Q: The target is the Ig-like V-type domain of mouse CD160 antigen: GCIHVTSSASQKGGRLDLTCTLWHKKDEAEGLILFWCKDNPWNCSPETNLEQLRVKRDPETDGITEKSSQLVFTIEQATPSDSGTYQCCARSQKPEIYIHGHFLSVLVT

The starting binder is a nanobody, numbered sequentially along its chain: QVQLVETGGGLVQPGGSLRLSCAASGFTFGSFAMGWARQVPGKGLEWVSYITTFGSTHYQSSVKGRFTISRDNAKSTVYLQMNSLKPEDTAVYYCARVYDMEAGRFIILNDEYWGQGTQVTVSS

In silico complex, binder last:
């Protein structure tokens, strides 16, 4: 029943994908935003994000109790400067909720 | 249930030493590389050190020569010996499972089960 976030990393042919999965029920919240931040603990917000996704209602899925949405942040030609701490977060407007995901500490050698 | 429990932190003077321990449970410890990351106040986590399943050790440049990572697979424990501590080493230290991708090109310290960490404070 609760809105929650999981995150993971995967690689394909020299690129690194950071995938964030938001789990929610269709009528739990309005104005859901999912976003990635780098090196910004305490201030991970829609205003400081690397990438964001506004979760949209899909009329074809209105009968579904629980949904997932994904936001992928891709590092295509990573250099050591892409190393850092990444965090996926979610925010809803009604009710107003902030969800802070787990940190991913990434080292690019 | 995966658990990682960090201990051994404390307050020390510059130049001092501490030994951190991380007790692991809920997974096959010997199948994972293990590492340490630290959270400096107001900044994100930064990696500190990791040790592979075969015992190879790796260190960020700021701690190389001062810190030593080790593991005891029989006790499911990873250690960080910290010598010659400096004020900039002040942080909450966390241990984590390490995922090595693309033959070492991408090293991810990602553990959905981050513990409470252990505070290390280096000050006069």
């Amino acid at each position: 029943g609760c809105i929650h976030v999981t995150s993971s990393a995967s690689q394909k042919g020299g690129r690194l994908d950071l995938t964030c999965t938001l789990w929610h029920k269709k009528d739990e919240a309005e104005g859901l935003i999912l976003f990635w931040c780098k090196d910004n603990p305490w201030n991970c917000s829609p205003e400081t994000n690397l990438e964001q996704l506004r979760v949209k209602r899909d009329p074809e899925t209105d009968g579904i109790t629980e949904k997932s949405s994904q936001l992928v942040f891709t590092i295509e030609q990573a250099t050591p400067s892409d190393s850092g701490t990444y965090q996926c977060c979610a925010r809803s407007q009604k009710p107003e909720i902030y969800i802070h995901g787990h940190f991913l500490s990434v080292l690019v050698t | 249930q995966v658990q990682l429990v960090e201990t051994g932190g404390g307050l020390v003077q510059p130049g001092g030493s501490l030994r951190l321990s991380c007790a692991a449970s809920g997974f096959t410890f010997g199948s994972f590389a293990m590492g340490w990351a630290r959270q400096v106040p107001g900044k994100g986590l930064e990696w500190v050190s990791y040790i592979t399943t075969f015992g190879s050790t790796h260190y960020q440049s700021s701690v190389k020569g001062r810190f030593t990572i080790s593991r005891d697979n029989a006790k499911s424990t990873v250690y960080l010996q910290m010598n010659s501590l400096k004020p900039e080493d002040t942080a909450v230290y966390y241990c984590a499972r390490v995922y090595d991708m693309e033959a070492g090109r991408f090293i991810i310290l990602n553990d959905e089960y981050w513990g409470q960490g252990t505070q290390v404070t280096v000050s006069s």

A: All structures and binding outcomes here are computed predictions, not measurements.

Q: After the binder edit Asn110Asp, does predicted binding to the target go down?

A: No, it stays about level, so the starting design remains the running best. In the binder's CDR3 loop, Asn110 rests against target Leu104. Aspartate keeps that contact and adds a hydrogen bond to target His102, but the extra bond brings no clear advantage in this sequence.

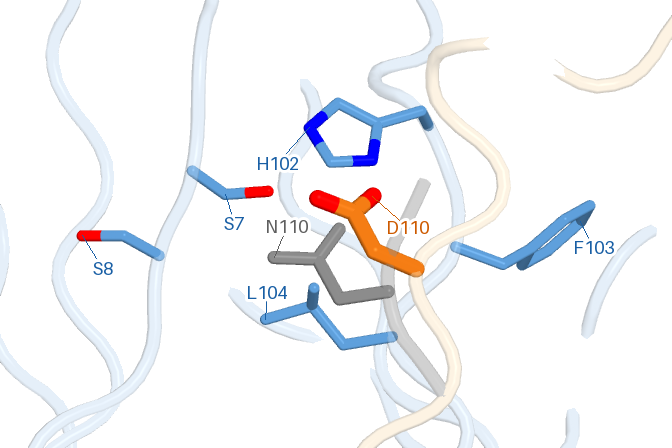
Asn110Asp is shown near target Ser7, His102 and Leu104, with the old side chain gray, the new one orange and target residues blue. The close-ups each come from a single predicted structure, whose polar contacts are dashed; a bond that most other predictions lack is treated as absent in the text.

Q: What is the verdict on Ile107Val + Asp111Thr: tighter, looser or the same binding?

A: Tighter, as predicted, and this variant becomes the running best. Valine keeps isoleucine's backbone hydrogen bond and packing with target Leu107. Further along CDR3, Asp111 has no stable contact, whereas threonine lies against target Phe103 and bonds to its backbone through both backbone and side chain. Binder Asn110 also gains a bond to the backbone of target Ser7. The contacts suggest threonine matters more, but neither edit is isolated.

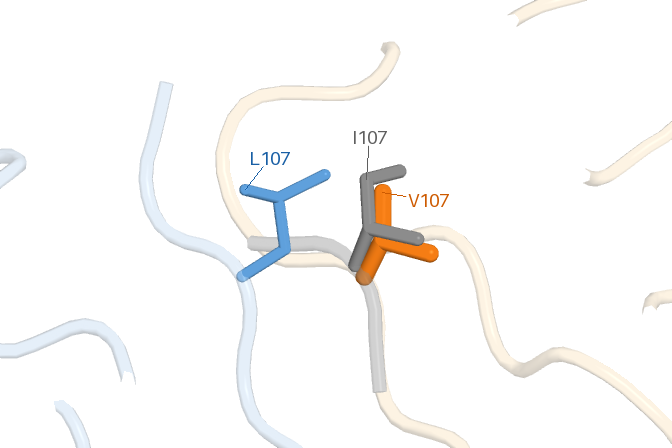
Ile107Val is shown beside target Leu107.

Q: Is Thr111Arg affinity-enhancing, affinity-reducing or affinity-neutral?

A: Strongly affinity-reducing in the prediction, so threonine stays. The variant has no reliable bound arrangement, leaving arginine's contacts unknown. Its long, charged side chain may fit poorly where threonine sits against target Phe103 and bonds to its backbone.

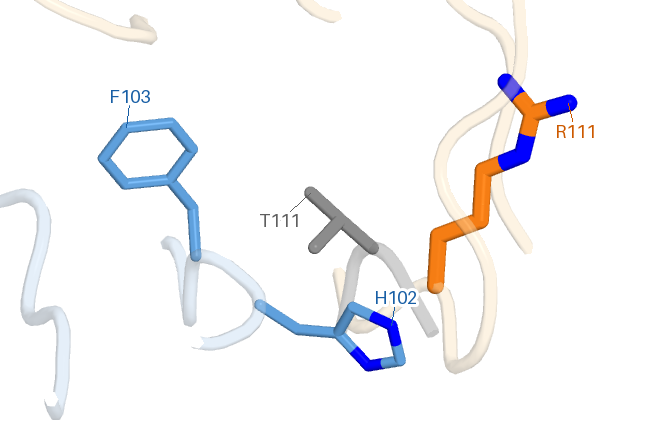
Thr111Arg is shown with target His102 and Phe103.

Q: True or false: relative to the running best, Glu102Arg + Arg105Tyr would favor binding.

A: False; it is predicted to disfavor binding greatly and is dropped. In the running best's CDR3, Glu102 touches target Gln11 and Gly13, while Arg105 pairs its backbone with that of target Thr109. The variant cannot be placed with confidence. Either the charge reversal or the replacement of arginine with an aromatic ring could be responsible.

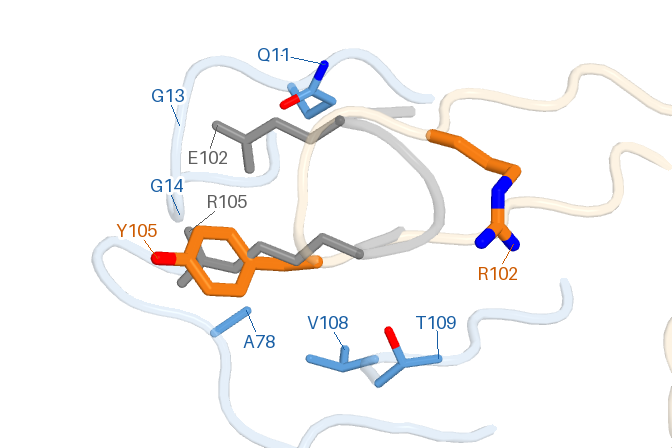
Glu102Arg + Arg105Tyr is shown with target Gln11, Gly13, Ala78 and Thr109.

Q: Does Phe106Tyr leave the target bound more firmly than the running best does?

A: No, less firmly in the model, so phenylalanine stays. This CDR3 ring nestles among target Gln11, Gly14, Leu16, Ala78 and Val108. Tyrosine keeps most of that packing and trades the contact with Gly14 for a hydrogen bond to its backbone. Accommodating a hydroxyl in this largely nonpolar site may cost more than the bond repays.

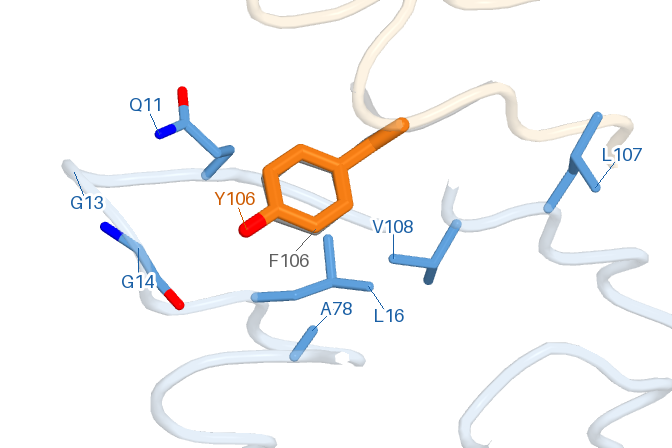
Phe106Tyr is shown among target Gln11, Gly14, Leu16, Ala78 and Val108.

Q: By your best estimate, does Leu109His + Thr111Leu + Glu112His strengthen, weaken or preserve binding?

A: It weakens predicted binding severely and is not kept. Before these CDR3 edits, Leu109 and Thr111 form backbone bonds with target Ser105 and Phe103, respectively, and Glu112 leans on target His102. Afterward, no dependable complex emerges. The new side chains may disturb that backbone pairing, though none can be singled out.

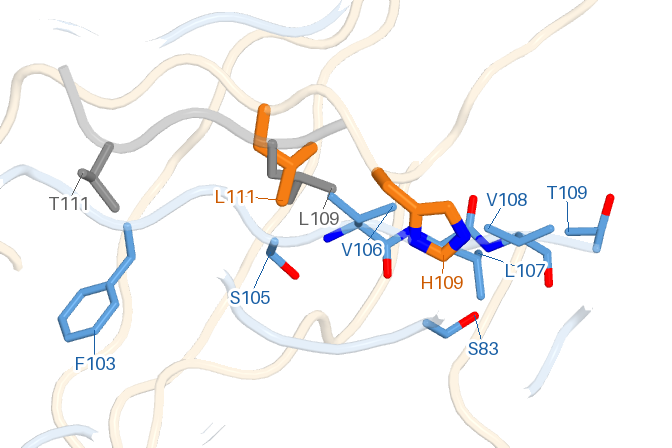
Leu109His and Thr111Leu are shown near target Phe103, Ser105 and Leu107, with the variant laid onto the earlier design's pose.

Q: Does binding fall after Arg105Ser + Phe106Thr?

A: Yes, predicted binding falls sharply, and the running best stands. The variant's position on the target is too uncertain to assign contacts. Threonine is probably too small to replace the ring between target Leu16, Ala78 and Val108, but shortening binder Arg105, whose backbone pairs with target Thr109, may also contribute.

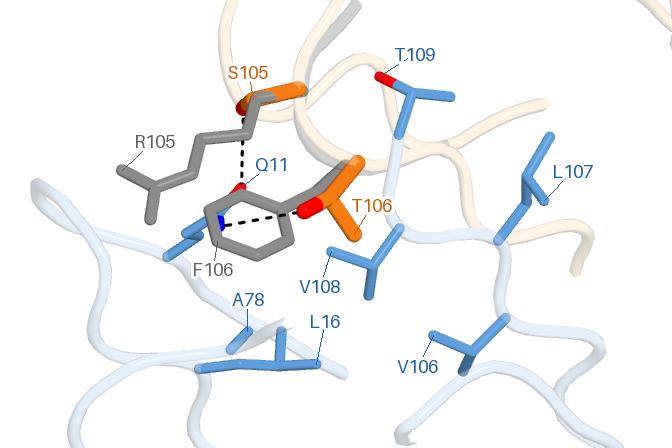
Arg105Ser + Phe106Thr is shown with target Leu16, Ala78, Val108 and Thr109.

Q: Give a verdict on Asn110Asp, now in the binder carrying Val107 and Thr111: tighter, looser or the same?

A: Tighter, by prediction, and it joins the running best. Aspartate exchanges asparagine's bond to the backbone of target Ser7 for one to target His102, a plausible partner for a carboxylate. It still touches target Leu104, which binder Ile108 now meets too. Since this edit is about neutral in the starting design, its value may depend on the neighboring residue being anchored to target Phe103.

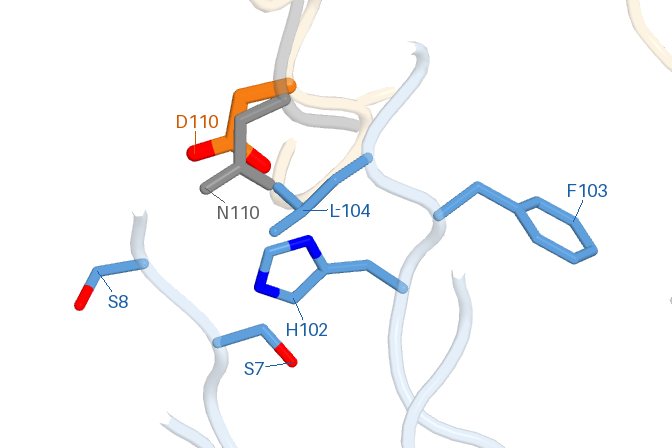
Asn110Asp is shown with target Ser7, His102 and Leu104.

Q: How would you categorise the effect of Asp100Val + Val107Ile + Thr111Tyr on affinity?

A: Affinity-enhancing, as computed, and all three edits carry forward. Binder Tyr111 retains the backbone pairing and packing with target Phe103. It gives up threonine's side-chain bond but reaches target Ser105, both packing and hydrogen bonding there. Restored Ile107 contacts target Leu107 as valine does, and CDR3 position 100 has no lasting contact either way.

Elsewhere, binder Leu45, Ala103 and Leu109 gain packing against target Pro41, Gln11 and Ser105, respectively, while binder Met101 and Glu102 lose some contacts. Tyrosine's reach is a plausible benefit, but the credit belongs to the combination.

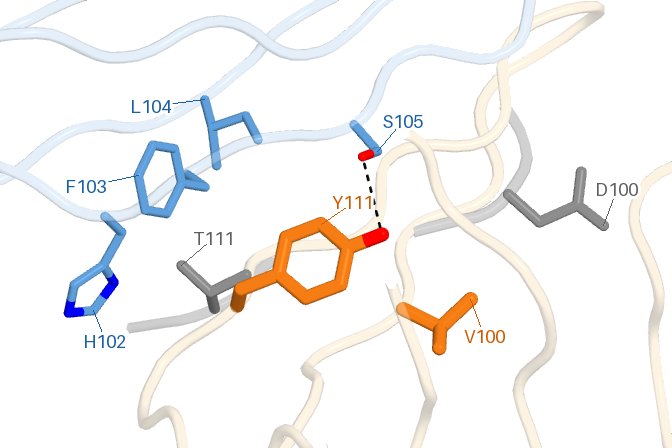
Asp100Val and Thr111Tyr are shown with target His102, Phe103, Leu104 and Ser105.

Q: True or false: Ile107Tyr + Leu109Gln would favor binding over the running best.

A: False; predicted binding is about unchanged, and the pair is not adopted. Both positions keep their backbone bonds. Tyrosine adds contact with target Thr109, and glutamine hydrogen bonds to target Ser105. However, binder Tyr111 loses its bond to that serine, and binder Arg105 trades a bond to target Thr109 for packing. The gains and losses may cancel.

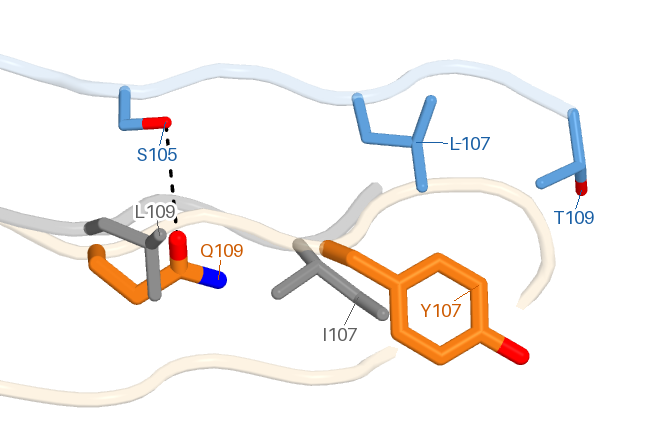
Ile107Tyr + Leu109Gln is shown with target Ser105, Leu107 and Thr109.

Q: Is the target held more firmly with Phe54Ser?

A: No, about as firmly in the model, so the running best is unchanged. Neither side chain at this CDR2 position makes a persistent target contact, which probably explains why swapping a large ring for a small polar group matters so little.

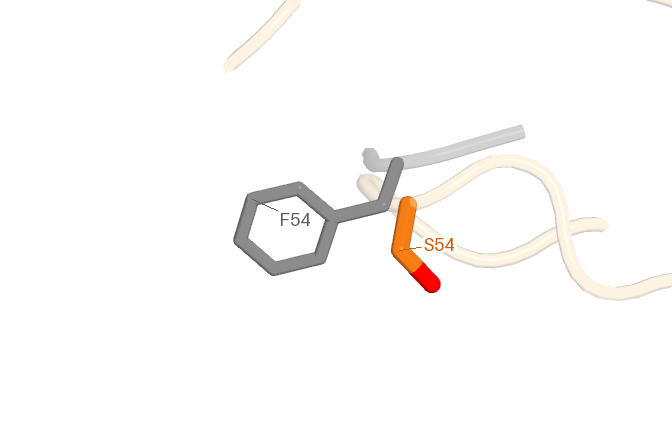
Phe54Ser is shown with no target residue close enough to be drawn.

Q: Would you expect Tyr99Arg to strengthen, weaken or preserve binding?

A: It is expected to strengthen binding, and this variant becomes the running best. Tyr99, early in CDR3, has no consistent target contact, and arginine only grazes target Ser7. Binder Ile108 picks up packing against target Leu104 again, so the effect may be indirect, but the contacts do not really explain it.

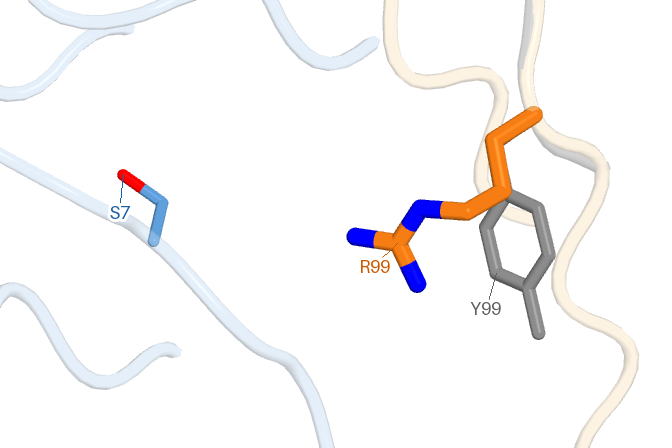
Tyr99Arg is shown near target Ser7.

Q: With Ala103Ser + Arg105Tyr + Ile107Trp, does binding go down?

A: Yes, predicted binding goes down, and the variant is set aside. Serine hydrogen bonds to target Gln11 where alanine simply touches it. Tyrosine lies against target Gly13 and Gly14 but lacks arginine's bond to the backbone of target Ala78. Tryptophan keeps isoleucine's contacts with target Leu107.

Meanwhile, the binder's framework residues Leu45 and Trp47 lose packing on target Pro41 and Leu107, and binder Ile108 leaves target Leu104. These losses may outweigh the additions, with no single edit clearly to blame.

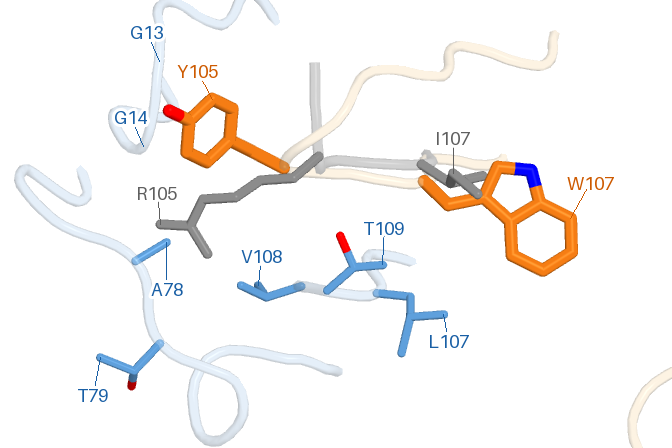
Arg105Tyr and Ile107Trp are shown with target Gly13, Gly14, Ala78, Leu107 and Thr109.

Q: Tighter, looser or the same with Ile107Thr?

A: About the same, as modelled, so isoleucine stays. Threonine preserves both the backbone bond and the packing with target Leu107. It branches near the backbone as isoleucine does, which may be enough at a position that seems to rely mostly on its main chain.

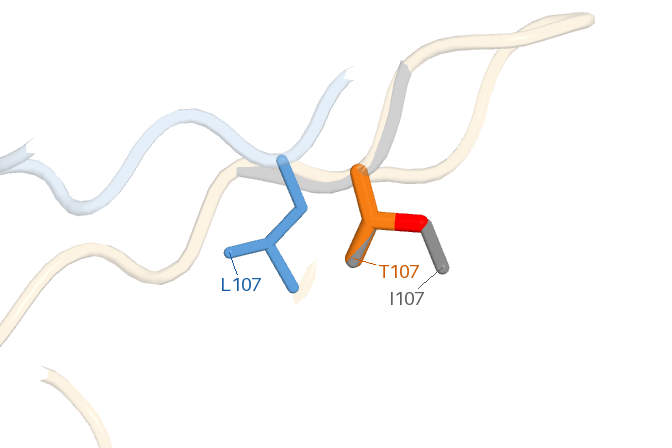
Ile107Thr is shown beside target Leu107.

Q: Which category fits Phe106Ile + Ile108His: affinity-enhancing, affinity-reducing or affinity-neutral?

A: Affinity-reducing by a large predicted margin, so neither edit is kept. In the running best, Phe106 fills the site around target Leu16 and Val108, while Ile108 covers target Ala9, Leu104 and Val106. The variant yields no trustworthy placement. Removing the ring and introducing polar histidine may spoil adjoining nonpolar contacts, though their separate effects are unknown.

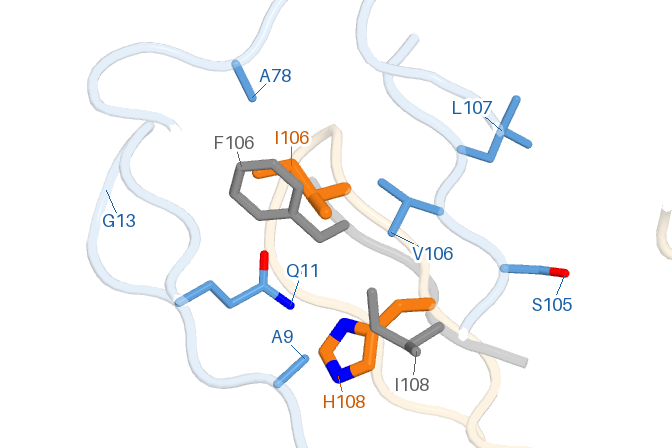
Phe106Ile + Ile108His is shown with target Ala9, Gln11, Ala78 and Val106.

Q: True or false: Arg105Ile + Leu109His + Glu112Leu would improve on the running best's binding.

A: False; computed binding is far worse, and the variant is dropped. Isoleucine keeps the backbone bonds to target Thr109 and touches target Val108, but loses arginine's bond to target Ala78. Histidine keeps the backbone pairing with target Ser105 without leucine's packing, while binder Leu112 touches target His102 as glutamate does.

The framework suffers too: Leu45 loses target Pro41 and its bond to target Thr85, and Trp47 loses target Leu107. This suggests that the edits together unsettle how the nanobody sits.

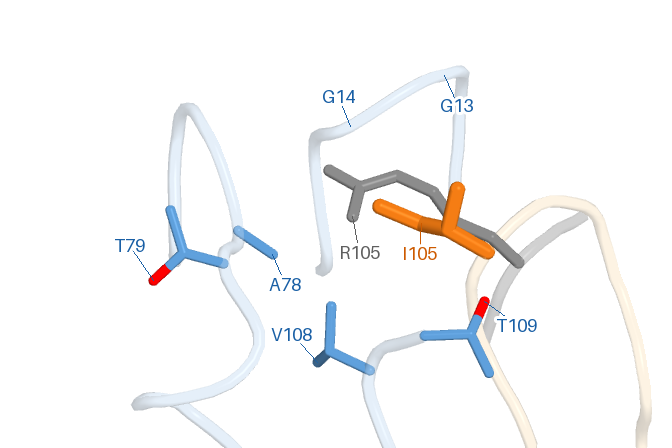
Arg105Ile is shown with target Ala78, Val108 and Thr109.

Q: Does Arg99Ser + Ile107Leu hold the target more firmly than the running best?

A: No, less firmly by prediction, so it is not carried forward. Serine loses arginine's faint contact with target Ser7, while the new leucine keeps isoleucine's contacts with target Leu107. Binder Met101 gains packing on target Ala9 and Gln11, and binder Ile108 exchanges target Leu104 for Leu16. Framework packing on target Pro41 and Leu107 disappears again, which may matter, but either edit could be the cause.

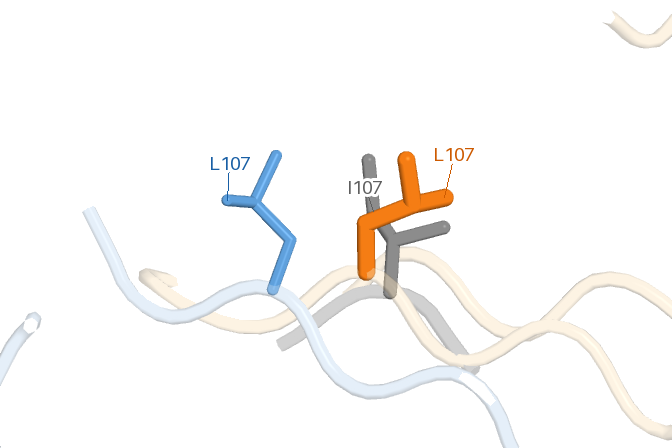
The binder's Ile107Leu is shown beside target Leu107.

Q: What is your estimate for Leu109Val: does it strengthen, weaken or preserve binding?

A: It weakens binding, by the computed estimate, so leucine stays. Valine retains the backbone bond to target Ser105 but no longer packs against it. Framework residues Gln39, Leu45 and Trp47 also lose contacts with target Trp42, Pro41 and Leu107, respectively. Side-chain fit may matter more than hydrophobicity here: glutamine keeps the packing in a neutral variant, whereas valine and histidine lose it in poorer ones.

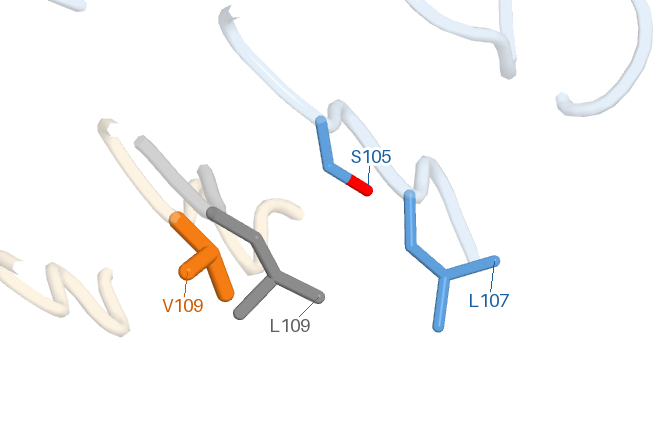
Leu109Val is shown with target Ser105 and Leu107.

Q: Which design is best overall?

A: The one carrying Tyr99Arg + Asp100Val + Asn110Asp + Asp111Tyr relative to the start. It ranks far above the starting design in predicted binding, with moderate confidence in the modelled interface. Its sequence is: QVQLVETGGGLVQPGGSLRLSCAASGFTFGSFAMGWARQVPGKGLEWVSYITTFGSTHYQSSVKGRFTISRDNAKSTVYLQMNSLKPEDTAVYYCARVRVMEAGRFIILDYEYWGQGTQVTVSS

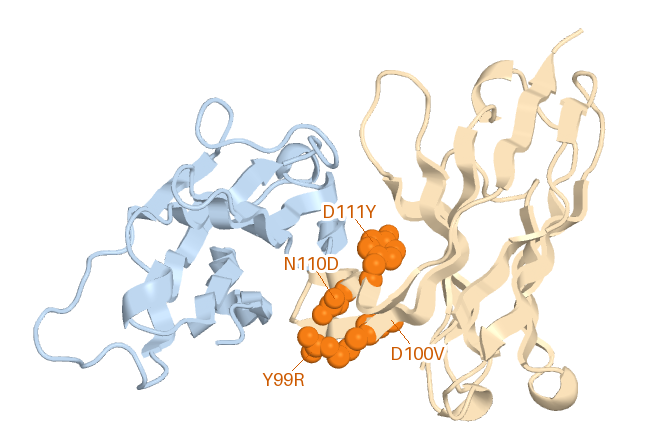
The whole final complex is shown with the target pale blue, the binder pale orange and the side chains that differ from the start as orange spheres.

Q: What does this target want from a binder?

A: The predictions favor a CDR3 that runs alongside the target like an added strand, with binder positions 105, 107, 109 and 111 pairing their backbones with target Thr109, Leu107, Ser105 and Phe103. Between them, the best design places phenylalanine at 106 against target Leu16, Ala78 and Val108, nonpolar isoleucine at 108 against target Ala9, Leu104 and Val106, and aspartate at 110 to bond with target His102.

The favored binder also has Arg105 reaching the backbone of target Ala78, Leu109 against target Ser105, and Tyr111 spanning target Phe103 and Ser105. Its Arg99 helps for unclear reasons. Binder position 107 tolerates threonine, and 54 tolerates serine.

The predictions argue against tyrosine at binder position 106, valine at 109 and arginine at 111, and against combinations that remove the ring at 106, replace Arg105 or put histidine at 108 or 109. They favor preserving the framework contacts of Gln39, Leu45 and Trp47, and an extra hydrogen bond does not by itself make a better design.